Designing an antibody Fv against a Companilactobacillus PIN domain-containing protein

The target is a PIN domain-containing protein from Companilactobacillus, whose residues carry no prefix: MKPEKNKYLVLETNVLLESFLTYREVFTEYFKTMKVIERGEALRYETYSRLTDNYMSNIHRFIKVCDSYITKYHFEETVMAESLNKYFVVLIDAINCLDIDSDSIDHLSLEQSKAKIKSSEVEFMNTINFLVK

The starting Fv has heavy (H:) and light (L:) chains, each numbered sequentially: VH: EVQLVESGGGLVQPGGSLRLSCAASGFTSDYYYIHWVRQAPGKGLEWVAAIKLYDGNTYYADSVKGRFTISADTSKNTAYLQMNSLRAEDTAVYYCSRQGILPRPGVWGQGTLVTVSS VL: DIQMTQSPSSLSASVGDRVTITCRASQDISDWLAWYQQKPGKAPKLLIYSADSLESGVPSRFSGSRSGTDFTLTISSLQPEDFATYYCQQSRNNPWTFGQGTKVEIK

In silico complex, binder last:
């Protein structure tokens, strides 16, 4: 059932989903750039320190987008809000695969982080699909 | 809805020990922080410690490092603050609060009083 | 650590007055600032979150605003139940930090 009084919720939920897909692409570029740096193909200013700063900045931007949506629709203690908490935790934890002091990658940790991120993306998308149905 | 209840406060002598509990009811998850915040009589709010439930990482105010230990038992939806080597300046009402990674402040408990006195 | 400088530390006002309390953060905290009201013997009560968003059930006479690292809580027409101590709090970083508080007293 789709009450007409909820049409703005459906529209803004789709906007949130579009933002999520956009930020997912941004975070994917983070891991591609890690490989470029590891192969020695990066520009001089492309360092793991700058990559990490940019990655964290984008995470914080998307956190603010999600917070605004959750606040507006009062979703603070829902399965969808919980899935976003998990997503941001696993995104932030992914930085642990880098050792900035030694300019190295823990590749086992990296693959584990990619798997956790993918799993959390699927979980979030499942919760948001519920809201548009 | 989530509710937090602190317990374990009381009167204790300087140098003594006390363990506070923060029990959560309602919607629960490991993807939250638990914070302890205290307020001495007539004073403002002071952050004490936090634990990230997902990985168990802990954080402490300088004033309590080495004396206090925060922990959690996620199977019981309860966080703990073990307070050792207590001093008179640790006298306060201790509140717990639950916060997600989203930057909105979380739910607060009602507090439990700790009095450190001879 | 991010320091929150709150002013004034106290003020006296009459019912119906407009009251303004300010907090300044020592570094950028975006919109991640909250305002609390606390009455004697009670836990802090959330009034404003995300700098300017009103918590559910809080009267519309309360409002928050941000200009850079400066944040303001305004009570447009003070009521008898508003005599309390007010705190700001940043939640951008751990550790959480609080302003030292502003006591609003009856004149």
């Amino acid at each position: 059932m789709k009450p007409e009084k909820n049409k703005y919720l459906v529209l803004e939920t789709n906007v949130l989903l579009e933002s999520f897909l956009t930020y997912r692409e941004v975070f994917t570029e983070y891991f591609k750039t890690m490989k470029v740096i590891e192969r020695g193909e990066a520009l001089r200013y492309e360092t793991y320190s700058r990559l990490t700063d940019n990655y964290m900045s984008n995470i914080h931007r998307f956190i603010k987008v999600c917070d605004s949506y959750i606040t507006k629709y009062h979703f603070e203690e829902t399965v969808m809000a919980e899935s976003l908490n998990k997503y941001f935790v696993v995104l932030i934890d992914a930085i642990n695969c880098l050792d900035i002091d030694s300019d190295s990658i823990d590749h086992l940790s990296l693959e584990q982080s990619k798997a956790k991120i993918k799993s959390s993306e699927v979980e979030f998308m499942n919760t948001i699909n519920f809201l548009v149905k | 809805e989530v509710q937090l209840v602190e317990s374990g406060g009381g009167l204790v002598q300087p140098g003594g020990s006390l363990r506070l509990s923060c029990a959560a009811s309602g919607f629960t998850s490991d993807y939250y922080y638990i914070h302890w915040v205290r307020q001495a009589p007539g004073k403002g709010l002071e952050w004490v410690a936090a634990i990230k439930l997902y990985d168990g990482n802990t954080y402490y105010a300088d004033s309590v490092k080495g004396r206090f230990t925060i922990s959690a038992d996620t199977s019981k939806n309860t966080a703990y603050l073990q307070m050792n080597s207590l001093r008179a300046e640790d006298t306060a009402v201790y509140y717990c609060s639950r916060q997600g990674i989203l930057p909105r402040p979380g739910v607060w408990g009602q507090g439990t009083l700790v009095t450190v006195s001879s | 650590d991010i320091q929150m400088t709150q002013s004034p530390s106290s003020l006296s006002a009459s019912v119906g007055d407009r009251v303004t309390i300010t907090c300044r953060a020592s570094q950028d905290i975006s919109d991640w600032l909250a305002w609390y009201q606390q009455k004697p013997g009670k836990a802090p009560k959330l009034l404003i979150y995300s700098a300017d968003s009103l918590e559910s059930g809080v009267p519309s006479r309360f409002s928050g605003s941000r200009s850079g690292t400066d944040f303001t809580l305004t009570i447009s027409s003070l009521q008898p139940e508003d005599f309390a101590t007010y705190y700001c709090q940043q939640s951008r970083n751990n550790p959480w930090t609080f302003g030292q508080g502003t006591k609003v007293e009856i004149k």

Nothing here comes from measurement; structures and outcomes alike are computed predictions.

What does H:Arg104Lys + L:Ser30Leu do to the starting design?

It gives a better predicted binder, which becomes the parent, the best design so far. H:Lys104 touches target Glu76 without the arginine's salt bridge. L:Leu30 reaches target His60, where serine had no stable contact, and H:Leu102 gains contacts with Leu84 and Asn85. The added packing may outweigh the lost bridge, but neither substitution is tested alone.

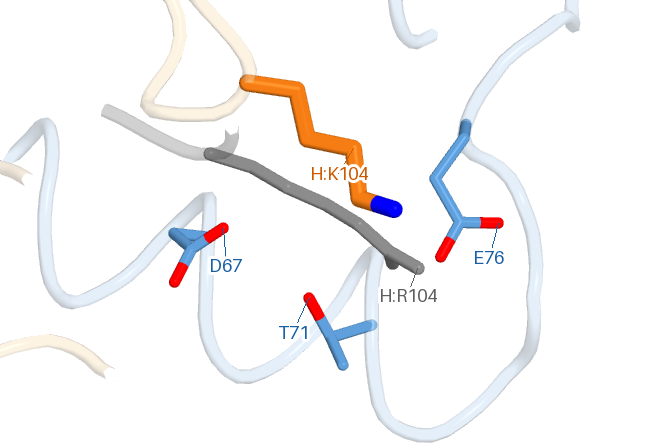
H:Arg104Lys is shown near Asp67, Thr71 and Glu76, with the old side chain gray, the new one orange and target residues blue. Here and below, any dashes link polar atoms that lie close in one sampled model; some don't hold up in repeat predictions, and the text doesn't count them.

How does H:Tyr31Arg + H:Gln99Ser compare with this parent?

The pair is computed to be strongly unfavorable and is dropped. H:Tyr31 lies against target Lys86 and Val89, with a backbone hydrogen bond to Asn85, while H:Gln99 has no lasting target contact. The variant cannot be placed reliably on the target, so its new contacts are unknown.

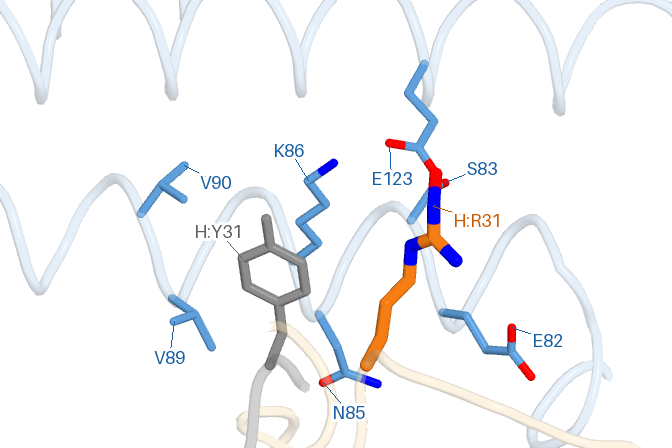
H:Tyr31Arg is shown with target Glu82, Asn85, Lys86, Val89 and Glu123.

What follows from H:Tyr31Phe + L:Tyr49Thr + L:Ser50Ile?

This design is a much poorer predicted binder, and the parent stays. Phenylalanine keeps the ring of H:Tyr31 but lacks its hydroxyl. Threonine shortens framework residue L:Tyr49, which grazes target Asp67, and isoleucine adds bulk next door. With no dependable model of the complex, the cause remains open.

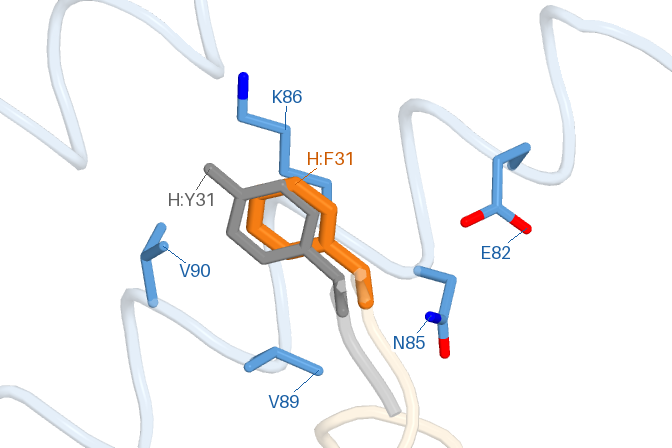
H:Tyr31Phe is overlaid near target Asn85, Lys86 and Val89.

How does H:Tyr54Arg + L:Tyr49Leu + L:Ser50Asn fare?

It is computed to be highly unfavorable and is set aside. In the parent, H:Tyr54 brushes target Asp93 and L:Tyr49 brushes Asp67. Arginine might seem a natural partner for Asp93, but the prediction finds no settled binding arrangement to support that pairing.

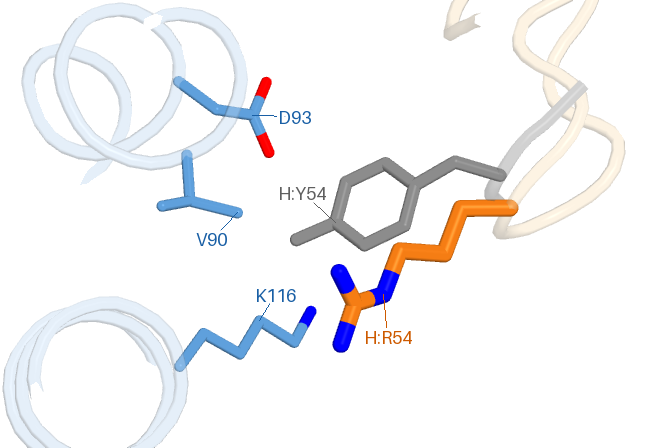
H:Tyr54Arg is overlaid near target Val90, Asp93 and Lys116.

What is the effect of H:Thr28Ile + H:Tyr31Arg + H:Gly106Leu?

The result is a better predicted binder and the new parent. H:Arg31 exchanges the tyrosine's contacts with target Asn85, Lys86 and Val89 for a salt bridge to Glu77, in an acidic loop. The other two positions have no lasting target contact before or after.

Elsewhere, H:Tyr32 loses its hydrogen bond to Glu82 and meets Val89, H:Pro103 gains Ile70, H:Ile101 loses Ile92, and H:Asp30 approaches the like-charged Glu82. The new bridge may help, but the same arginine fared badly alongside H:Gln99Ser, so the accompanying substitutions matter.

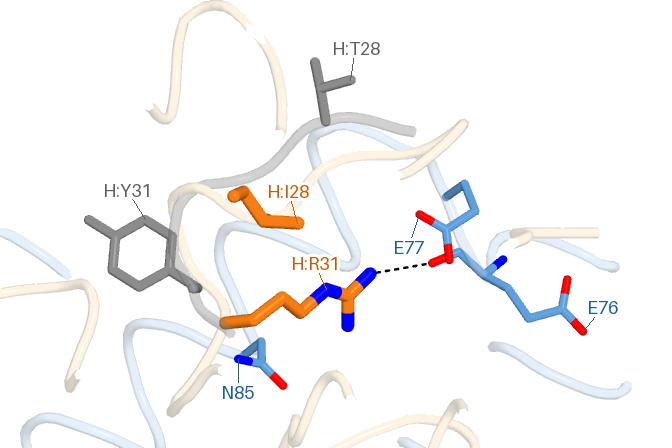
H:Tyr31Arg and H:Thr28Ile are overlaid with target Glu76, Glu77 and Asn85.

What happens with H:Asp30Tyr + H:Ile101Val + L:Leu30Glu?

Predicted binding is far poorer, so the parent is kept. H:Ile101 sits against target Ile63, Phe88 and Val89, a hydrophobic patch that the smaller valine may fill less well. The design also replaces H:Asp30, which touches Glu82 and Lys86, and puts a charge where L:Leu30 grazes Met56. Its own placement is too uncertain to separate these effects.

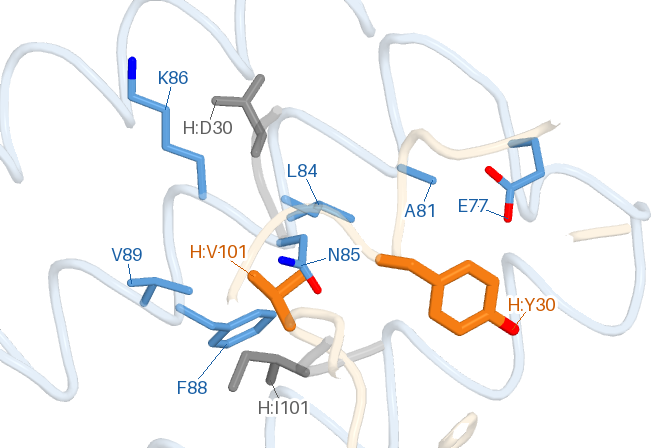
H:Ile101Val and H:Asp30Tyr are overlaid with target Asn85, Lys86, Phe88 and Val89.

How does H:Asp30Gly + H:Tyr32Gly affect the prediction?

The pair is computed to be very unfavorable and is discarded. It removes the like-charge pairing of H:Asp30 with target Glu82, but also that side chain's packing and the contact of H:Tyr32 with Val89. No trustworthy complex emerges. Two glycines may also leave the loop too flexible.

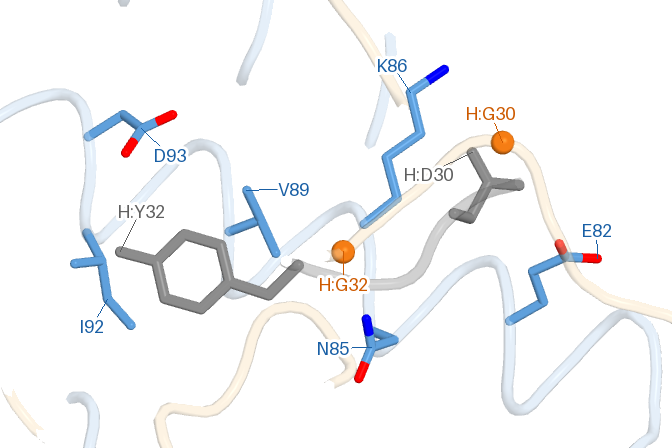
H:Asp30Gly and H:Tyr32Gly are overlaid with target Glu82, Asn85, Lys86 and Val89.

Where does H:Arg31Tyr + H:Ile101Pro + H:Lys104Arg stand against the parent?

It is a poorer predicted binder and is not kept. H:Tyr31 touches target Asn85, and the bridge to Glu77 disappears. H:Pro101 still meets Phe88 and Val89 and adds Ile92, but loses Ile63 and the backbone hydrogen bond to Asn85, consistent with proline's lack of an amide hydrogen. New hydrogen bonds from H:Arg104 to Thr71 and L:Tyr49 to Asp67 apparently do not compensate.

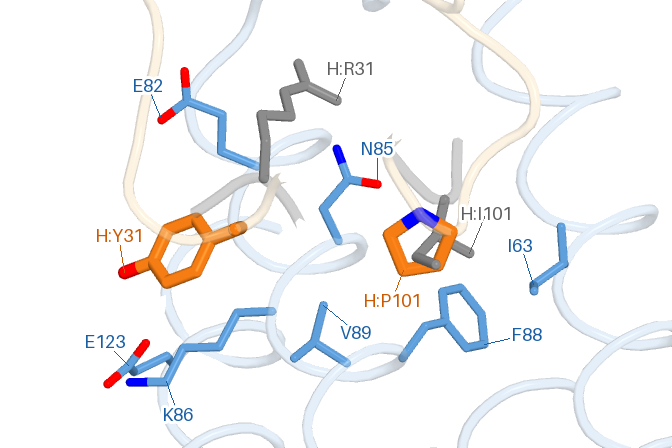
H:Ile101Pro and H:Arg31Tyr are shown with target Ile63, Asn85, Phe88 and Val89.

What does H:Gln99Ser do alone?

It makes a much poorer predicted binder, leaving the parent in place. H:Gln99 has no stable target contact and the variant has no reliable placement, so contacts do not explain the result. In this parent, glutamine may help shape the heavy chain's third binding loop, CDR-H3.

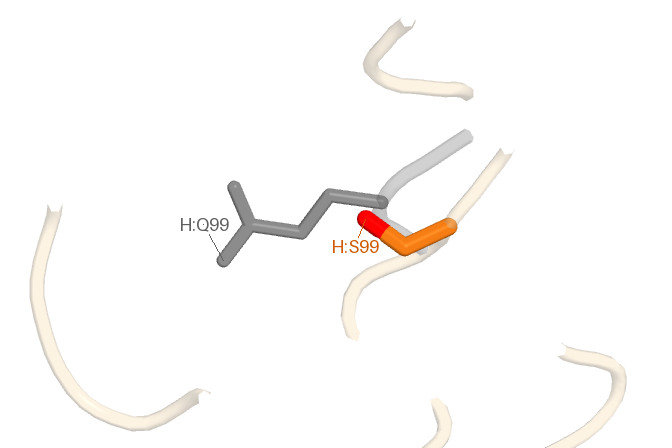
H:Gln99Ser is shown with no target residue close enough to draw.

How does the design with H:Arg31Lys + L:Asp31Leu + L:Ser50Leu turn out?

These substitutions are computed to be strongly unfavorable and are dropped. Lysine keeps the charge with which H:Arg31 pairs with target Glu77, but leucine cannot reproduce the salt bridge of L:Asp31 to Lys64 or hydrogen-bond to His60 through its side chain. L:Ser50 also borders Lys64, so two leucines may leave that charge in greasy surroundings. The modelled complex is too uncertain to confirm this.

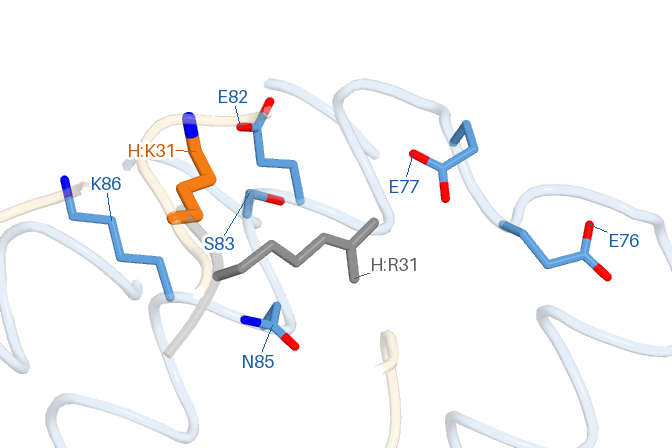
H:Arg31Lys is overlaid near target Glu76, Glu77 and Glu82.

What comes of H:Tyr33Phe + H:Gln99Ser + H:Lys104Arg?

The combination is computed to be favorable and becomes the parent. Where lysine had no steady contact, H:Arg104 hydrogen-bonds to target Thr71 and forms a salt bridge with Glu76, a double role suited to its broad guanidinium group. H:Phe33 now grazes Val89, while H:Ser99 stays out of contact.

The Fv shifts, so that H:Arg31 pairs with Glu123 while lying against the like-charged Lys86, and H:Asp30 no longer crowds Glu82. Both H:Ser99 and H:Arg104 appeared in poorer designs, which suggests that their effects depend on their neighbors and on how the Fv sits.

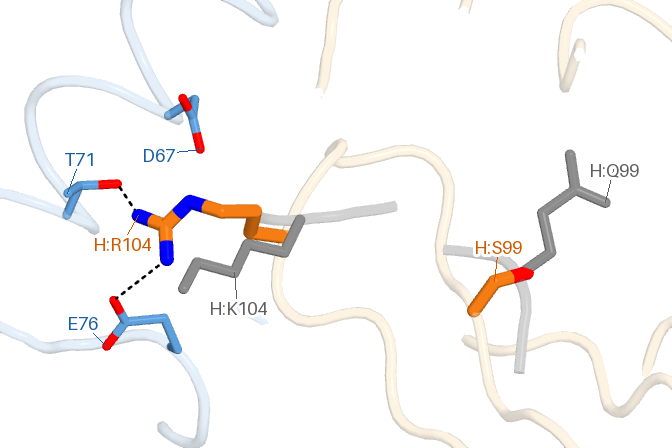
H:Lys104Arg and H:Gln99Ser are shown with target Asp67, Thr71 and Glu76.

What does H:Gly100Lys + H:Val107Lys + L:Tyr49Asn do?

It yields a far poorer predicted binder, and the parent remains. H:Gly100 just reaches target Asn85, H:Val107 makes no regular target contact, and L:Tyr49 skims Asp67 and Thr71. A long lysine may not fit in place of the glycine, though without a reliable structure any of the three could be responsible.

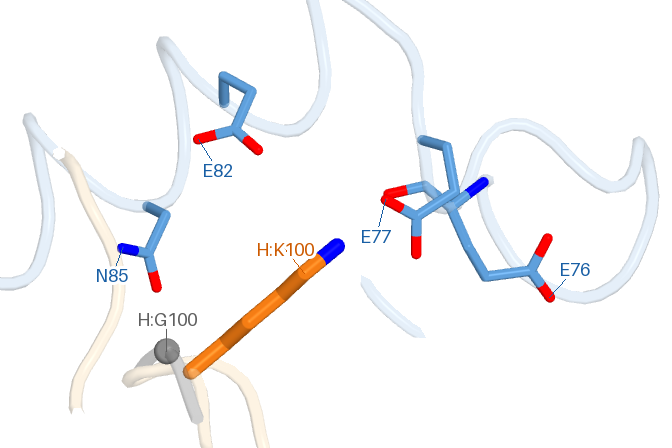
H:Gly100Lys is shown with target Glu76, Glu77, Glu82 and Asn85.

How does H:Gly100Tyr + H:Ile101Phe + L:Arg92Val compare?

This set is computed to be very unfavorable and is not carried forward. H:Ile101 nestles among target Ile63, Phe88, Val89 and Ile92, with its backbone bonded to Asn85, whereas L:Arg92 only brushes Met56. Two adjacent aromatic rings may overfill the space available to CDR-H3, but the new contacts cannot be assigned with confidence.

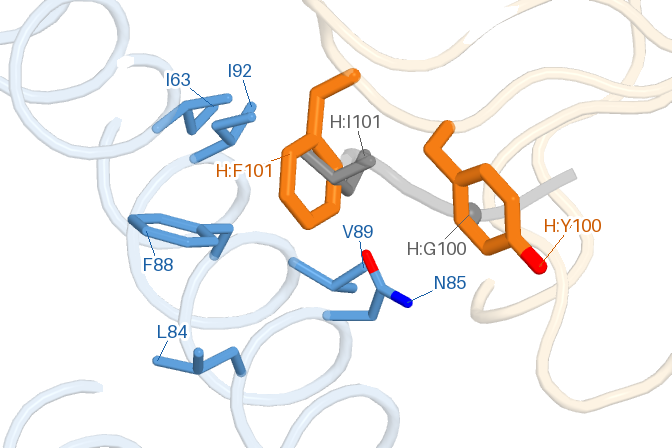
H:Ile101Phe and H:Gly100Tyr are shown with target Ile63, Asn85, Phe88, Val89 and Ile92.

What is the effect of L:Pro95Arg?

The design is a better predicted binder and takes over as parent. Neither proline nor arginine at this CDR-L3 position holds a contact with the target, so direct contacts do not explain the gain. L:Trp32 does pick up target Met56, perhaps through a small adjustment of the light chain's loops.

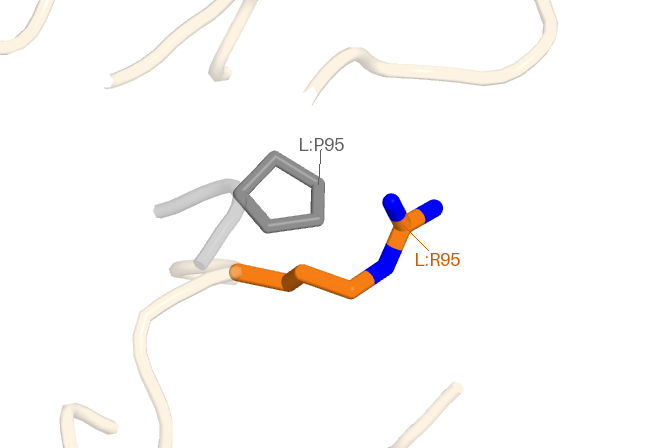
L:Pro95Arg is shown with no target residue near enough to appear.

What happens with H:Tyr54His + H:Arg104Lys?

A much poorer predicted binder results, so the parent stays. The smaller H:His54 keeps target Val89 and Val90 but loses the tyrosine's contact with Lys116. H:Lys104 still hydrogen-bonds to Thr71 but gives up the salt bridge to Glu76, while H:Pro105 gains a contact with Glu77. Either loss may matter, although the same lysine was part of an earlier favorable design, so the bridge does not seem essential in every setting.

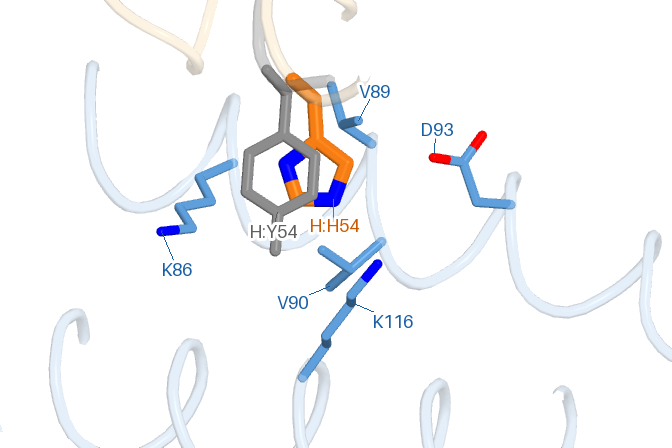
H:Tyr54His is shown with target Val89, Val90, Asp93 and Lys116.

How does L:Asn93Ser fare?

Predicted binding is about the same, and the parent is retained. Neither asparagine nor serine engages the target consistently, which fits a neutral exchange of small polar side chains.

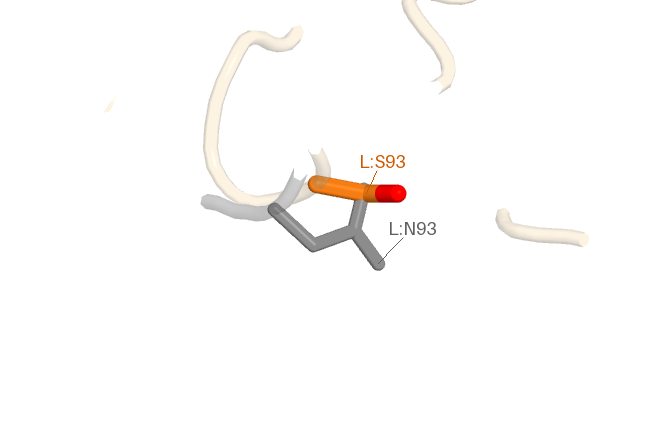
L:Asn93Ser is shown with no target residue within drawing range.

The best design overall is the parent established by L:Pro95Arg, a far better predicted binder than the start, with a confidently modelled interface. It carries H:Thr28Ile + H:Tyr31Arg + H:Tyr33Phe + H:Gln99Ser + H:Gly106Leu + L:Ser30Leu + L:Pro95Arg, with the original H:Arg104 restored.

Its sequence is: VH: EVQLVESGGGLVQPGGSLRLSCAASGFISDRYFIHWVRQAPGKGLEWVAAIKLYDGNTYYADSVKGRFTISADTSKNTAYLQMNSLRAEDTAVYYCSRSGILPRPLVWGQGTLVTVSS VL: DIQMTQSPSSLSASVGDRVTITCRASQDILDWLAWYQQKPGKAPKLLIYSADSLESGVPSRFSGSRSGTDFTLTISSLQPEDFATYYCQQSRNNRWTFGQGTKVEIK

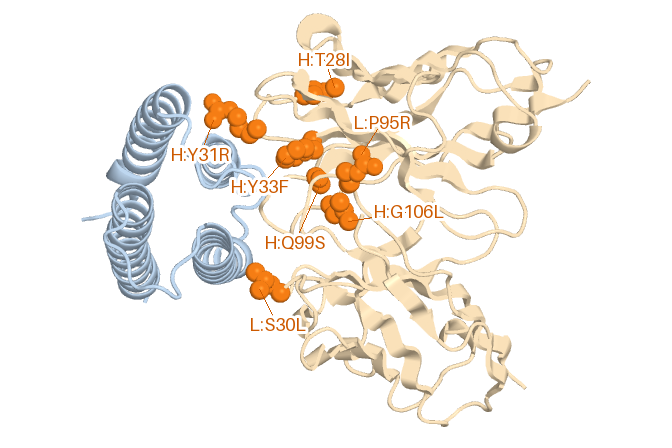
The whole final complex is shown with the target pale blue, the binder pale orange and side chains that differ from the start as orange spheres.

Against this target, the predictions favor a hydrophobic CDR-H3 tip ringed by charged partners. Aliphatic H:Ile101 and H:Leu102 together cover target Ile63, Phe88, Val89 and Ile92, and both make backbone hydrogen bonds to Asn85. Around them, arginines meet the target's glutamates: H:Arg104 with Glu76, H:Arg98 with Glu77 and H:Arg31 with Glu123. H:Lys52 pairs with Asp93, and the acidic L:Asp31 with Lys64.

Large side chains complete the modelled interface. H:Tyr54 spans Val89, Val90 and Lys116, L:Trp32 covers Met56, His60 and Ile63, L:Leu30 adds to the contact with Met56, and L:Tyr49 hydrogen-bonds to Asp67.

The predictions disfavor designs that put bulk at H:Gly100, strip H:Asp30 and H:Tyr32 to glycine, or replace H:Ile101, H:Tyr54, L:Asp31 or L:Tyr49, although each of these warnings rests on combined substitutions. Positions outside the contact surface also count, and as H:Gln99Ser shows, a substitution computed to be unfavorable alone can belong to a favorable combination.